The target is a carboxypeptidase activation peptide domain-containing protein from Drosophila: MRFVFVIILLTVQYTASIPNGFQKPTRYDNFPVYKVYITNPEQRNIINSLLNNTNMYNLWHNGQREMHIMVNPKELQNFKRIVKQEGWLIELLIPNVQAYVVV

The starting design is a nanobody, numbered sequentially along its chain: QVQLVESGGGLVQAGGSLRLSCTASGYVEDFNRMAWYRQAPGKERELVAAIVGSGRINYADSVKGRFTISRDNTKNTVSLQMDSLKPEDTAVYYCNAQHIDLDEVRHDFFWGQGTQVTVSS

The two are predicted to dock like this:
């Protein structure tokens, strides 16, 4: 079962789609989603390396000028260290995915 | 309060060199990024060079191979060595520093007042 993300120009909104079948219960307690502004190819290379760890990082949006990344709270300290060391410009889009997806 | 002070600007003939320096005062916390920007009359401010905490460097294409950015991590000082200067490099050069508050995800940007670089033909 996959979530489909739809980005609307005026707002950044994520639409979860459960098209058919069984969806396993998955908790995202305190999983934030960050917007990372992309200013050079080196930055994208580092982010792609982080995304190889799918238990810790999940890509929610892959744009030319920005990426949206869900970060496991267990990885959050390391993510913030990288942001500081590499001088990335980020925004917090969703503080807690579990609160966002529970309607 | 953070203050960025630039020095080293001036008038130089084409083909010459200048070294700009920028020192942060009143604050000793590490900046995640320090950079040089420039603005020529009638043009938008543009990035010249940046250096981040990891030591990774980014240059504008128009200055690659001619300009060298360096940072003294112990003194919050960033320098720009400018060689093979061209009249097109004439601009006010601004020092920029960025700090992120990791707990609030807040970016703080600090700017110097600028130093004039004039390259005569």
């Amino acid at each position: 079962m996959r979530f489909v993300f739809v980005i609307i120009l005026l707002t950044v909104q994520y639409t979860a789609s459960i098209p058919n079948g069984f969806q396993k219960p998955t908790r995202y307690d305190n999983f934030p989603v960050y917007k990372v502004y992309i200013t050079n190819p080196e930055q994208r290379n580092i982010i792609n390396s982080l995304l190889n760890n799918t238990n810790m990082y999940n890509l929610w949006h892959n744009g030319q000028r920005e990426m949206h990344i869900m970060v496991n709270p267990k990885e959050l300290q390391n993510f913030k260290r990288i942001v500081k060391q590499e001088g990335w410009l980020i925004e917090l889009l969703i503080p807690n995915v579990q609160a966002y997806v529970v309607v | 309060q953070v203050q960025l002070v630039e020095s080293g600007g001036g008038l130089v003939q084409a083909g010459g060199s200048l070294r700009l320096s920028c020192t942060a005062s009143g604050y000793v916390e590490d900046f995640n990024r320090m950079a040089w920007y420039r603005q020529a009359p009638g043009k938008e401010r543009e990035l010249v060079a940046a250096i981040v905490g990891s030591g990774r460097i980014n240059y504008a294409d128009s200055v690659k191979g001619r300009f060298t950015i360096s940072r003294d991590n112990t003194k919050n000082t960033v320098s720009l060595q400018m060689d093979s200067l061209k009249p097109e490099d004439t601009a006010v050069y601004y020092c920029n520093a960025q700090h992120i508050d990791l707990d609030e995800v807040r970016h703080d940007f600090f700017w110097g007042q600028g130093t004039q670089v004039t390259v005569s033909s």

Its CDR2 sits against the end of a target helix. Binder G53 and S54 make backbone hydrogen bonds with target Q85, S54 also bonds to target E86, and binder R56 forms salt bridges with target E42 and E86. In CDR3, I100, V105, H107 and F109 lie along the target strand running through L89, I90 and E91. Binder L102 and N32 rest on the helix near target K84.

All structures and binding outcomes here are predictions drawn from modeled interfaces, not measurements.

## Positions 56 and 107

Does the R56->K + H107->Y variant lose predicted affinity for the target? Yes, a great deal, and it has no reliable pose. Lysine keeps the charge but lacks the broad guanidinium group that pairs with target E42 and E86. Tyrosine is bulkier than the histidine that lies on target L89 and bonds to the I90 backbone. Either swap could be responsible.

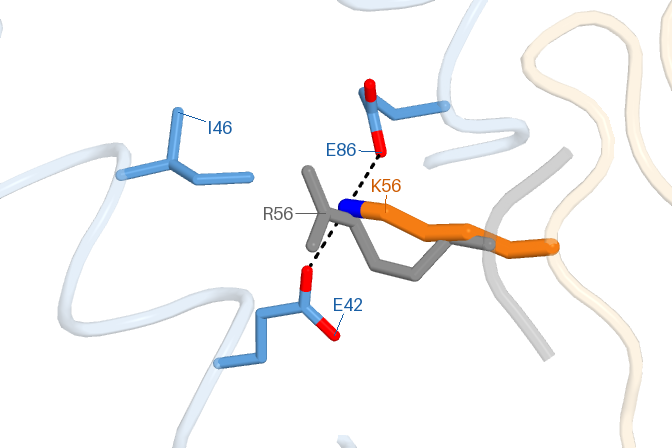
R56->K near target E42, I46 and E86, with the old side chain gray, the new one orange and target residues blue. Each close-up shows one of several predicted models, with close polar atoms joined by dashes; the text counts only contacts that most of the models share.

## Positions 32 and 99

Does N32->S + H99->Y sacrifice binding strength? No, predicted strength improves, and this becomes the best design so far. In CDR1, serine rests on target K84 as asparagine does. In CDR3, tyrosine grazes the same lysine, whereas histidine has no lasting contact. Binder D30 also gains a backbone hydrogen bond to that K84. The pair may fit more snugly around the lysine, though neither swap is tested alone.

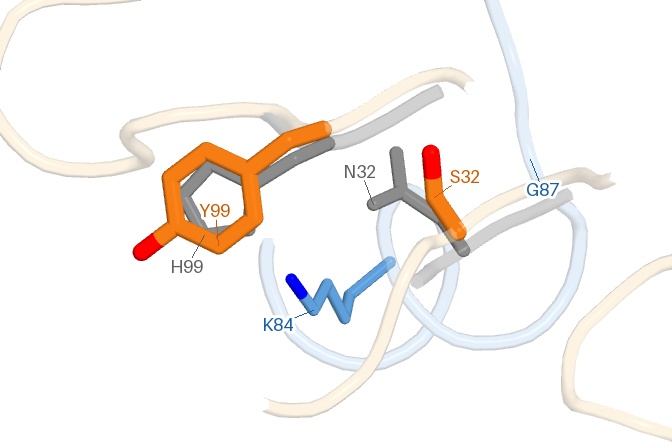
N32->S + H99->Y beside target K84 and G87.

## Positions 56 and 109

What happens to affinity when R56->L + F109->Y is introduced? Predicted affinity falls steeply, and the binder cannot be placed with confidence. Leucine cannot form salt bridges with target E42 and E86, while tyrosine adds a polar hydroxyl to the CDR3 ring lying on target L89. The lost charge is a plausible cause, but the effects are entangled.

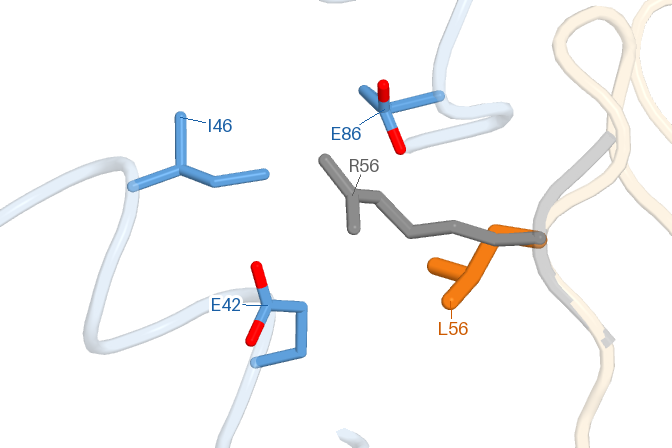
R56->L, laid onto the earlier design's pose, near target E42, I46 and E86.

## Positions 32 and 56

What does S32->G + R56->D do to the strength of the complex? It is predicted to weaken it greatly, leaving no dependable pose. Glycine removes the side chain resting on target K84. Aspartate brings a negative charge toward the target's two glutamates, probably turning attraction into repulsion.

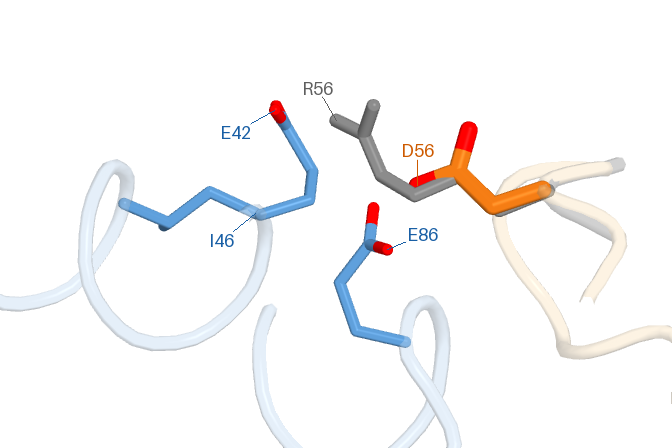
R56->D, laid onto the earlier design's pose, near target E42, I46 and E86.

## Positions 56 and 99

Does the R56->F + Y99->N variant lose predicted affinity? Yes, heavily. Phenylalanine still leans on target E42, but both salt bridges are gone. Asparagine turns a glancing contact with target K84 into a hydrogen bond. Binder D103 gains a salt bridge with target K80, while binder L102 loses its backbone bond there. The new contacts apparently cannot make up for those lost.

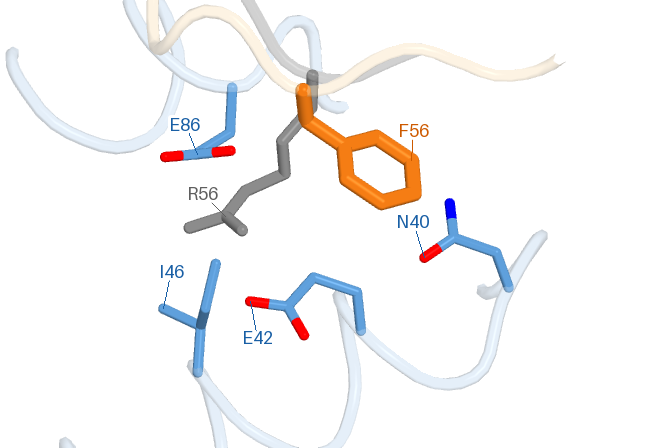
R56->F among target N40, E42, I46 and E86.

## Positions 54 and 109

Does S54->D + F109->Y sacrifice binding strength? Yes, the predicted loss is large and the pose uncertain. Serine's hydroxyl can donate a hydrogen bond to target E86, which aspartate would more likely repel. The tyrosine facing target L89 may also contribute.

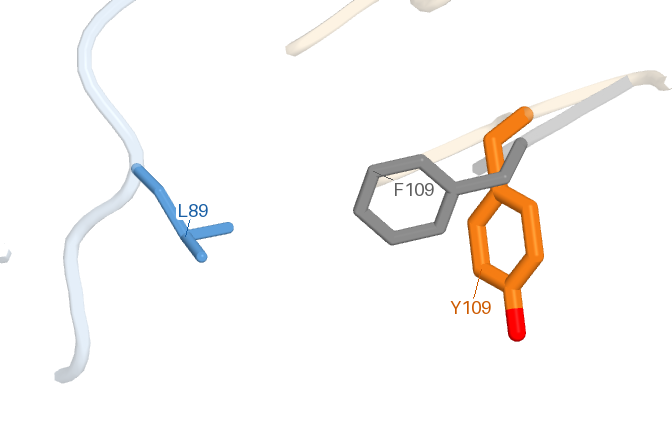
F109->Y, laid onto the earlier design's pose, beside target L89.

## Positions 105 and 106

What happens to affinity with V105->I + R106->K? Predicted affinity rises, making this the best design so far. Isoleucine keeps valine's contacts with target I90 and E91 and, with one more carbon, also reaches target Y34. Neither arginine nor lysine at binder position 106 holds a steady contact. Fuller hydrophobic packing is the likelier explanation, although the swaps are not separated.

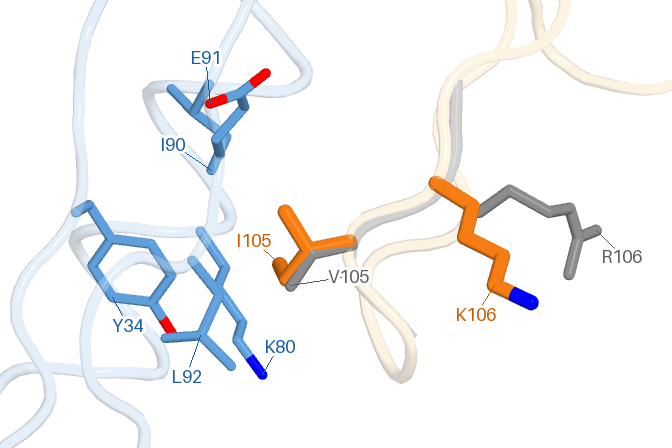
V105->I + R106->K near target Y34, K80, I90, E91 and L92.

## Position 100

What does I100->W do to the complex? It sharply weakens predicted binding, and no trustworthy pose emerges. This CDR3 isoleucine sits against target I90, near where the helix turns into the strand. Tryptophan is also hydrophobic, but its double ring is probably too large for the space.

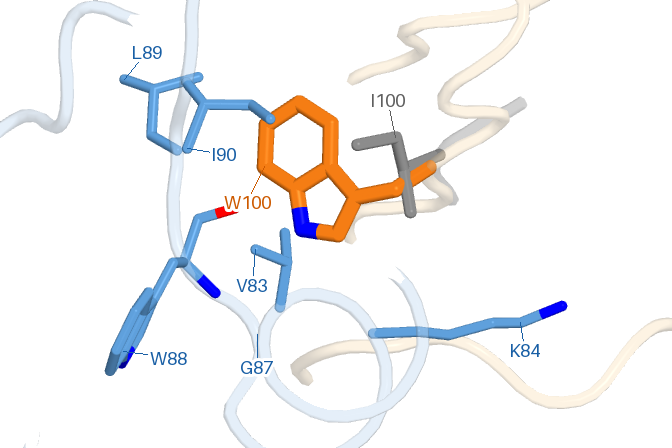
I100->W near target V83, K84, G87, L89 and I90.

## Positions 32 and 105

Does the S32->D + I105->L variant lose predicted affinity? Yes, it does. Aspartate gains a salt bridge with target K84, but the binder shifts. Leucine leaves target I90 and E91 for P32, L92 and P95, and its backbone bonds to target Y34. New contacts form at the target's G87–W88 loop, while binder D30 and G53 lose their backbone bonds to the helix. An attractive charge pair need not improve the whole interface.

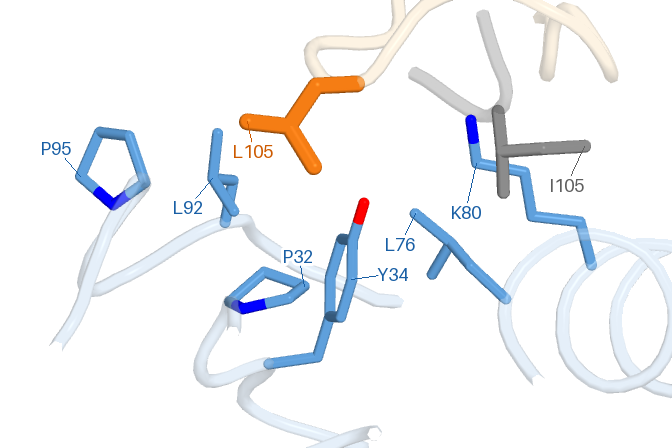
I105->L, with the old binder laid onto the new pose, near target P32, Y34, L92 and P95.

## Position 105

Does I105->Y sacrifice binding strength? Yes, predicted strength drops far, and the model finds no convincing placement. Isoleucine fits against target Y34, I90 and E91. A long, flat ring with a polar tip probably cannot settle into the same spot.

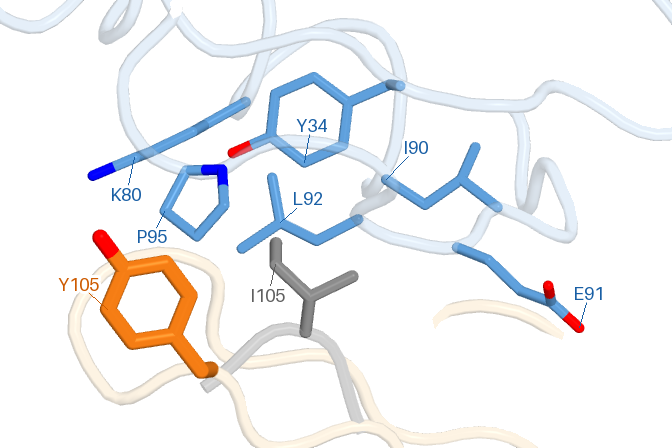
I105->Y near target Y34, I90, E91 and L92.

## Positions 54 and 109 again

What happens to affinity with S54->T + F109->L? It is predicted to fall. Threonine only brushes target Q85, without serine's hydrogen bonds to Q85 and E86, while leucine still lies on target L89. The binder shifts, making new contacts around the target's G87–W88 loop but losing the backbone bonds from its D30 and G53. Threonine's extra methyl group may crowd the close fit of CDR2.

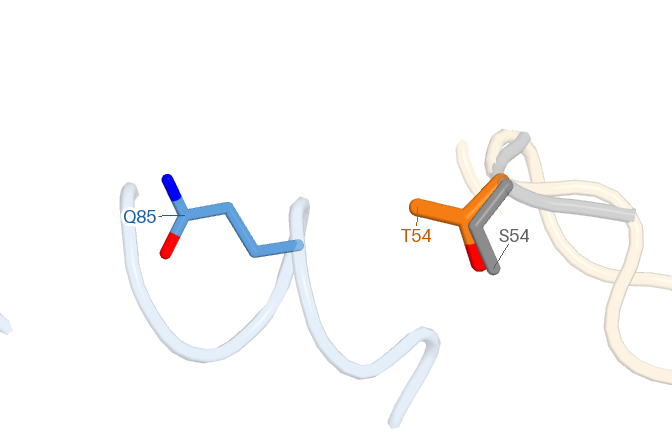
S54->T, with the old binder laid onto the new pose, beside target Q85.

## Positions 30 and 100

What does D30->Q + I100->L do to the complex? It weakens it, by prediction. In CDR1, glutamine keeps only a light touch on target K84, without aspartate's packing and backbone bond. Leucine leaves target I90 for V83 and K84, bonding to the latter through its backbone. Binder I105 also loses target E91, and binder Q98 its bond to target G87. The hold on the strand seems to loosen.

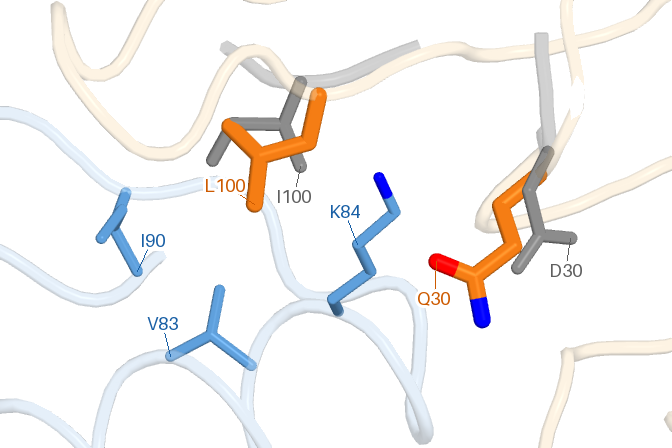
D30->Q + I100->L near target V83, K84 and I90.

## Position 56

Does the R56->E variant lose predicted affinity? Yes, severely, and its pose is unresolved. This lone swap shows that the position matters in itself. Glutamate replaces the positive partner of target E42 and E86 with another acid, which they would be expected to repel.

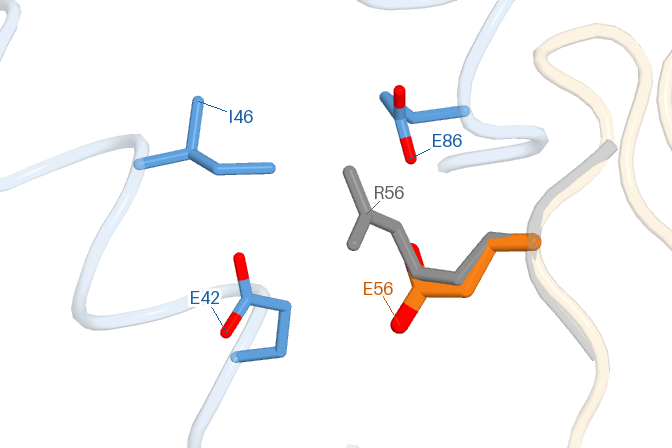
R56->E, laid onto the earlier design's pose, near target E42, I46 and E86.

## Position 98

Does Q98->N sacrifice binding strength? No, predicted strength improves, and the variant becomes the best design so far. In CDR3, glutamine bonds to the backbone of target G87, whereas the shorter asparagine makes no consistent contact with the target. The contacts do not explain this gain.

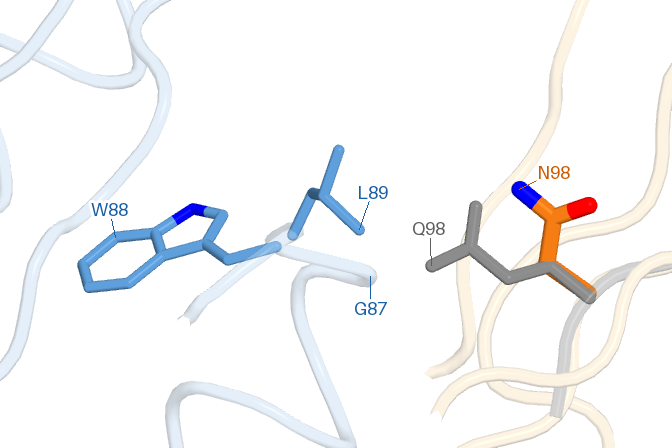
Q98->N beside target G87, W88 and L89.

## Positions 33 and 109

What happens to affinity with R33->L + F109->V? Predicted affinity plunges, and no credible pose remains. In the best design so far, binder R33 only skims target G87, and F109 only skims target L89. Such light contacts hardly account for the loss, so these residues may help shape the binder's own loops.

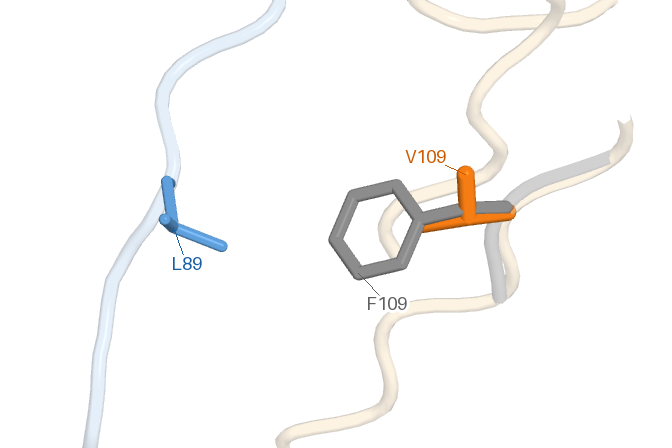
F109->V, laid onto the earlier design's pose, beside target L89.

## Positions 54 and 105

What does S54->T + I105->H do to the complex? It greatly weakens it in the model. Threonine lies against target Q85 but again lacks serine's hydrogen bonds. The more polar histidine keeps none of isoleucine's contacts with target Y34, I90 and E91. The binder shifts and its I100 leaves target I90. New bonds to the target's K84 and G87 backbone apparently do not compensate.

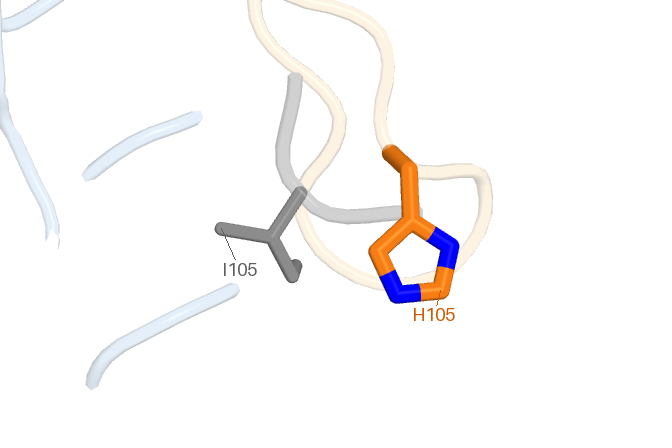
I105->H, with the old binder laid onto the new pose and no target residue close enough to draw.

## Positions 102 and 105

Does the L102->I + I105->A variant lose predicted affinity? Yes, it binds less well in the model. Isoleucine stays on target K80 but trades K84 for V83, and lacks leucine's backbone bond to K80. Alanine touches target I90, E91 and L92 but misses Y34. Binder D103 gains a salt bridge with target K80, while binder D30 loses its bond to target K84. Poorer packing at either site could be the cause.

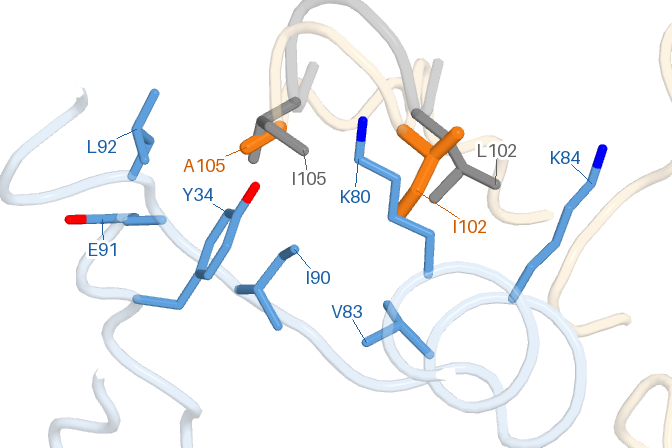
L102->I + I105->A near target Y34, K80, V83, K84, I90, E91 and L92.

## Position 54

Does S54->Q sacrifice binding strength? Yes, by a wide predicted margin, with no reliable pose. Glutamine can make hydrogen bonds too, but is probably too long for a site where serine bonds to target E86 and the binder's backbone meets target Q85.

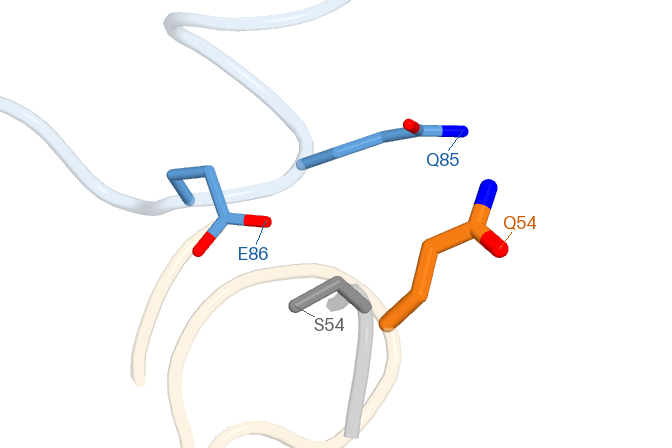
S54->Q, laid onto the earlier design's pose, beside target Q85 and E86.

## What the target asks of a binder

The best design overall carries N32->S + Q98->N + H99->Y + V105->I + R106->K. It has a confidently modeled interface and is predicted to bind far better than the start: QVQLVESGGGLVQAGGSLRLSCTASGYVEDFSRMAWYRQAPGKERELVAAIVGSGRINYADSVKGRFTISRDNTKNTVSLQMDSLKPEDTAVYYCNANYIDLDEIKHDFFWGQGTQVTVSS

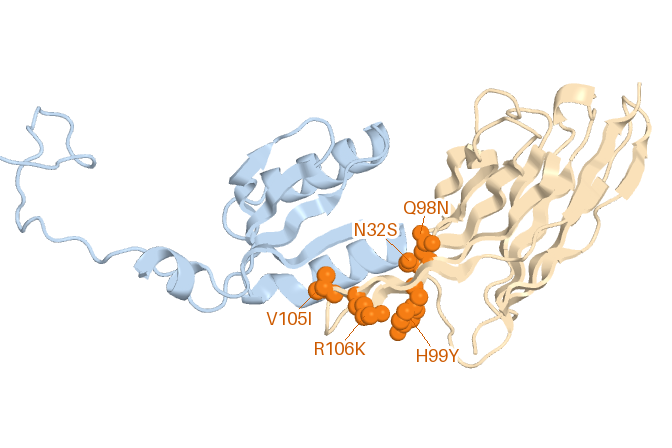
The whole final complex, with the target pale blue, the binder pale orange and side chains that differ from the start as orange spheres.

At the end of the target helix, the predictions favor a close CDR2 fit. Binder V52 rests on target E86, G53 and a small serine at 54 bond to the backbone of target Q85, and arginine at 56 pairs with target E86. Around target K80 and K84, they favor binder D30, S32 with Y99, and leucine at 102. Along the target strand, they favor compact, branched hydrophobic side chains, with isoleucine at 100 and 105 covering target I90, E91 and Y34. Binder H107 stays on target L89 and bonds to the I90 backbone. Asparagine is preferred at 98, for reasons that are unclear.

The predictions argue against an acid at 56, anything larger than serine at 54, and the bulky rings tried at 100 and 105. Every variant replacing R56 or F109 fares worse, though F109 is never changed alone. A new salt bridge or hydrogen bond appears to be a poor trade when it comes with the loss of the existing hold on the helix or strand.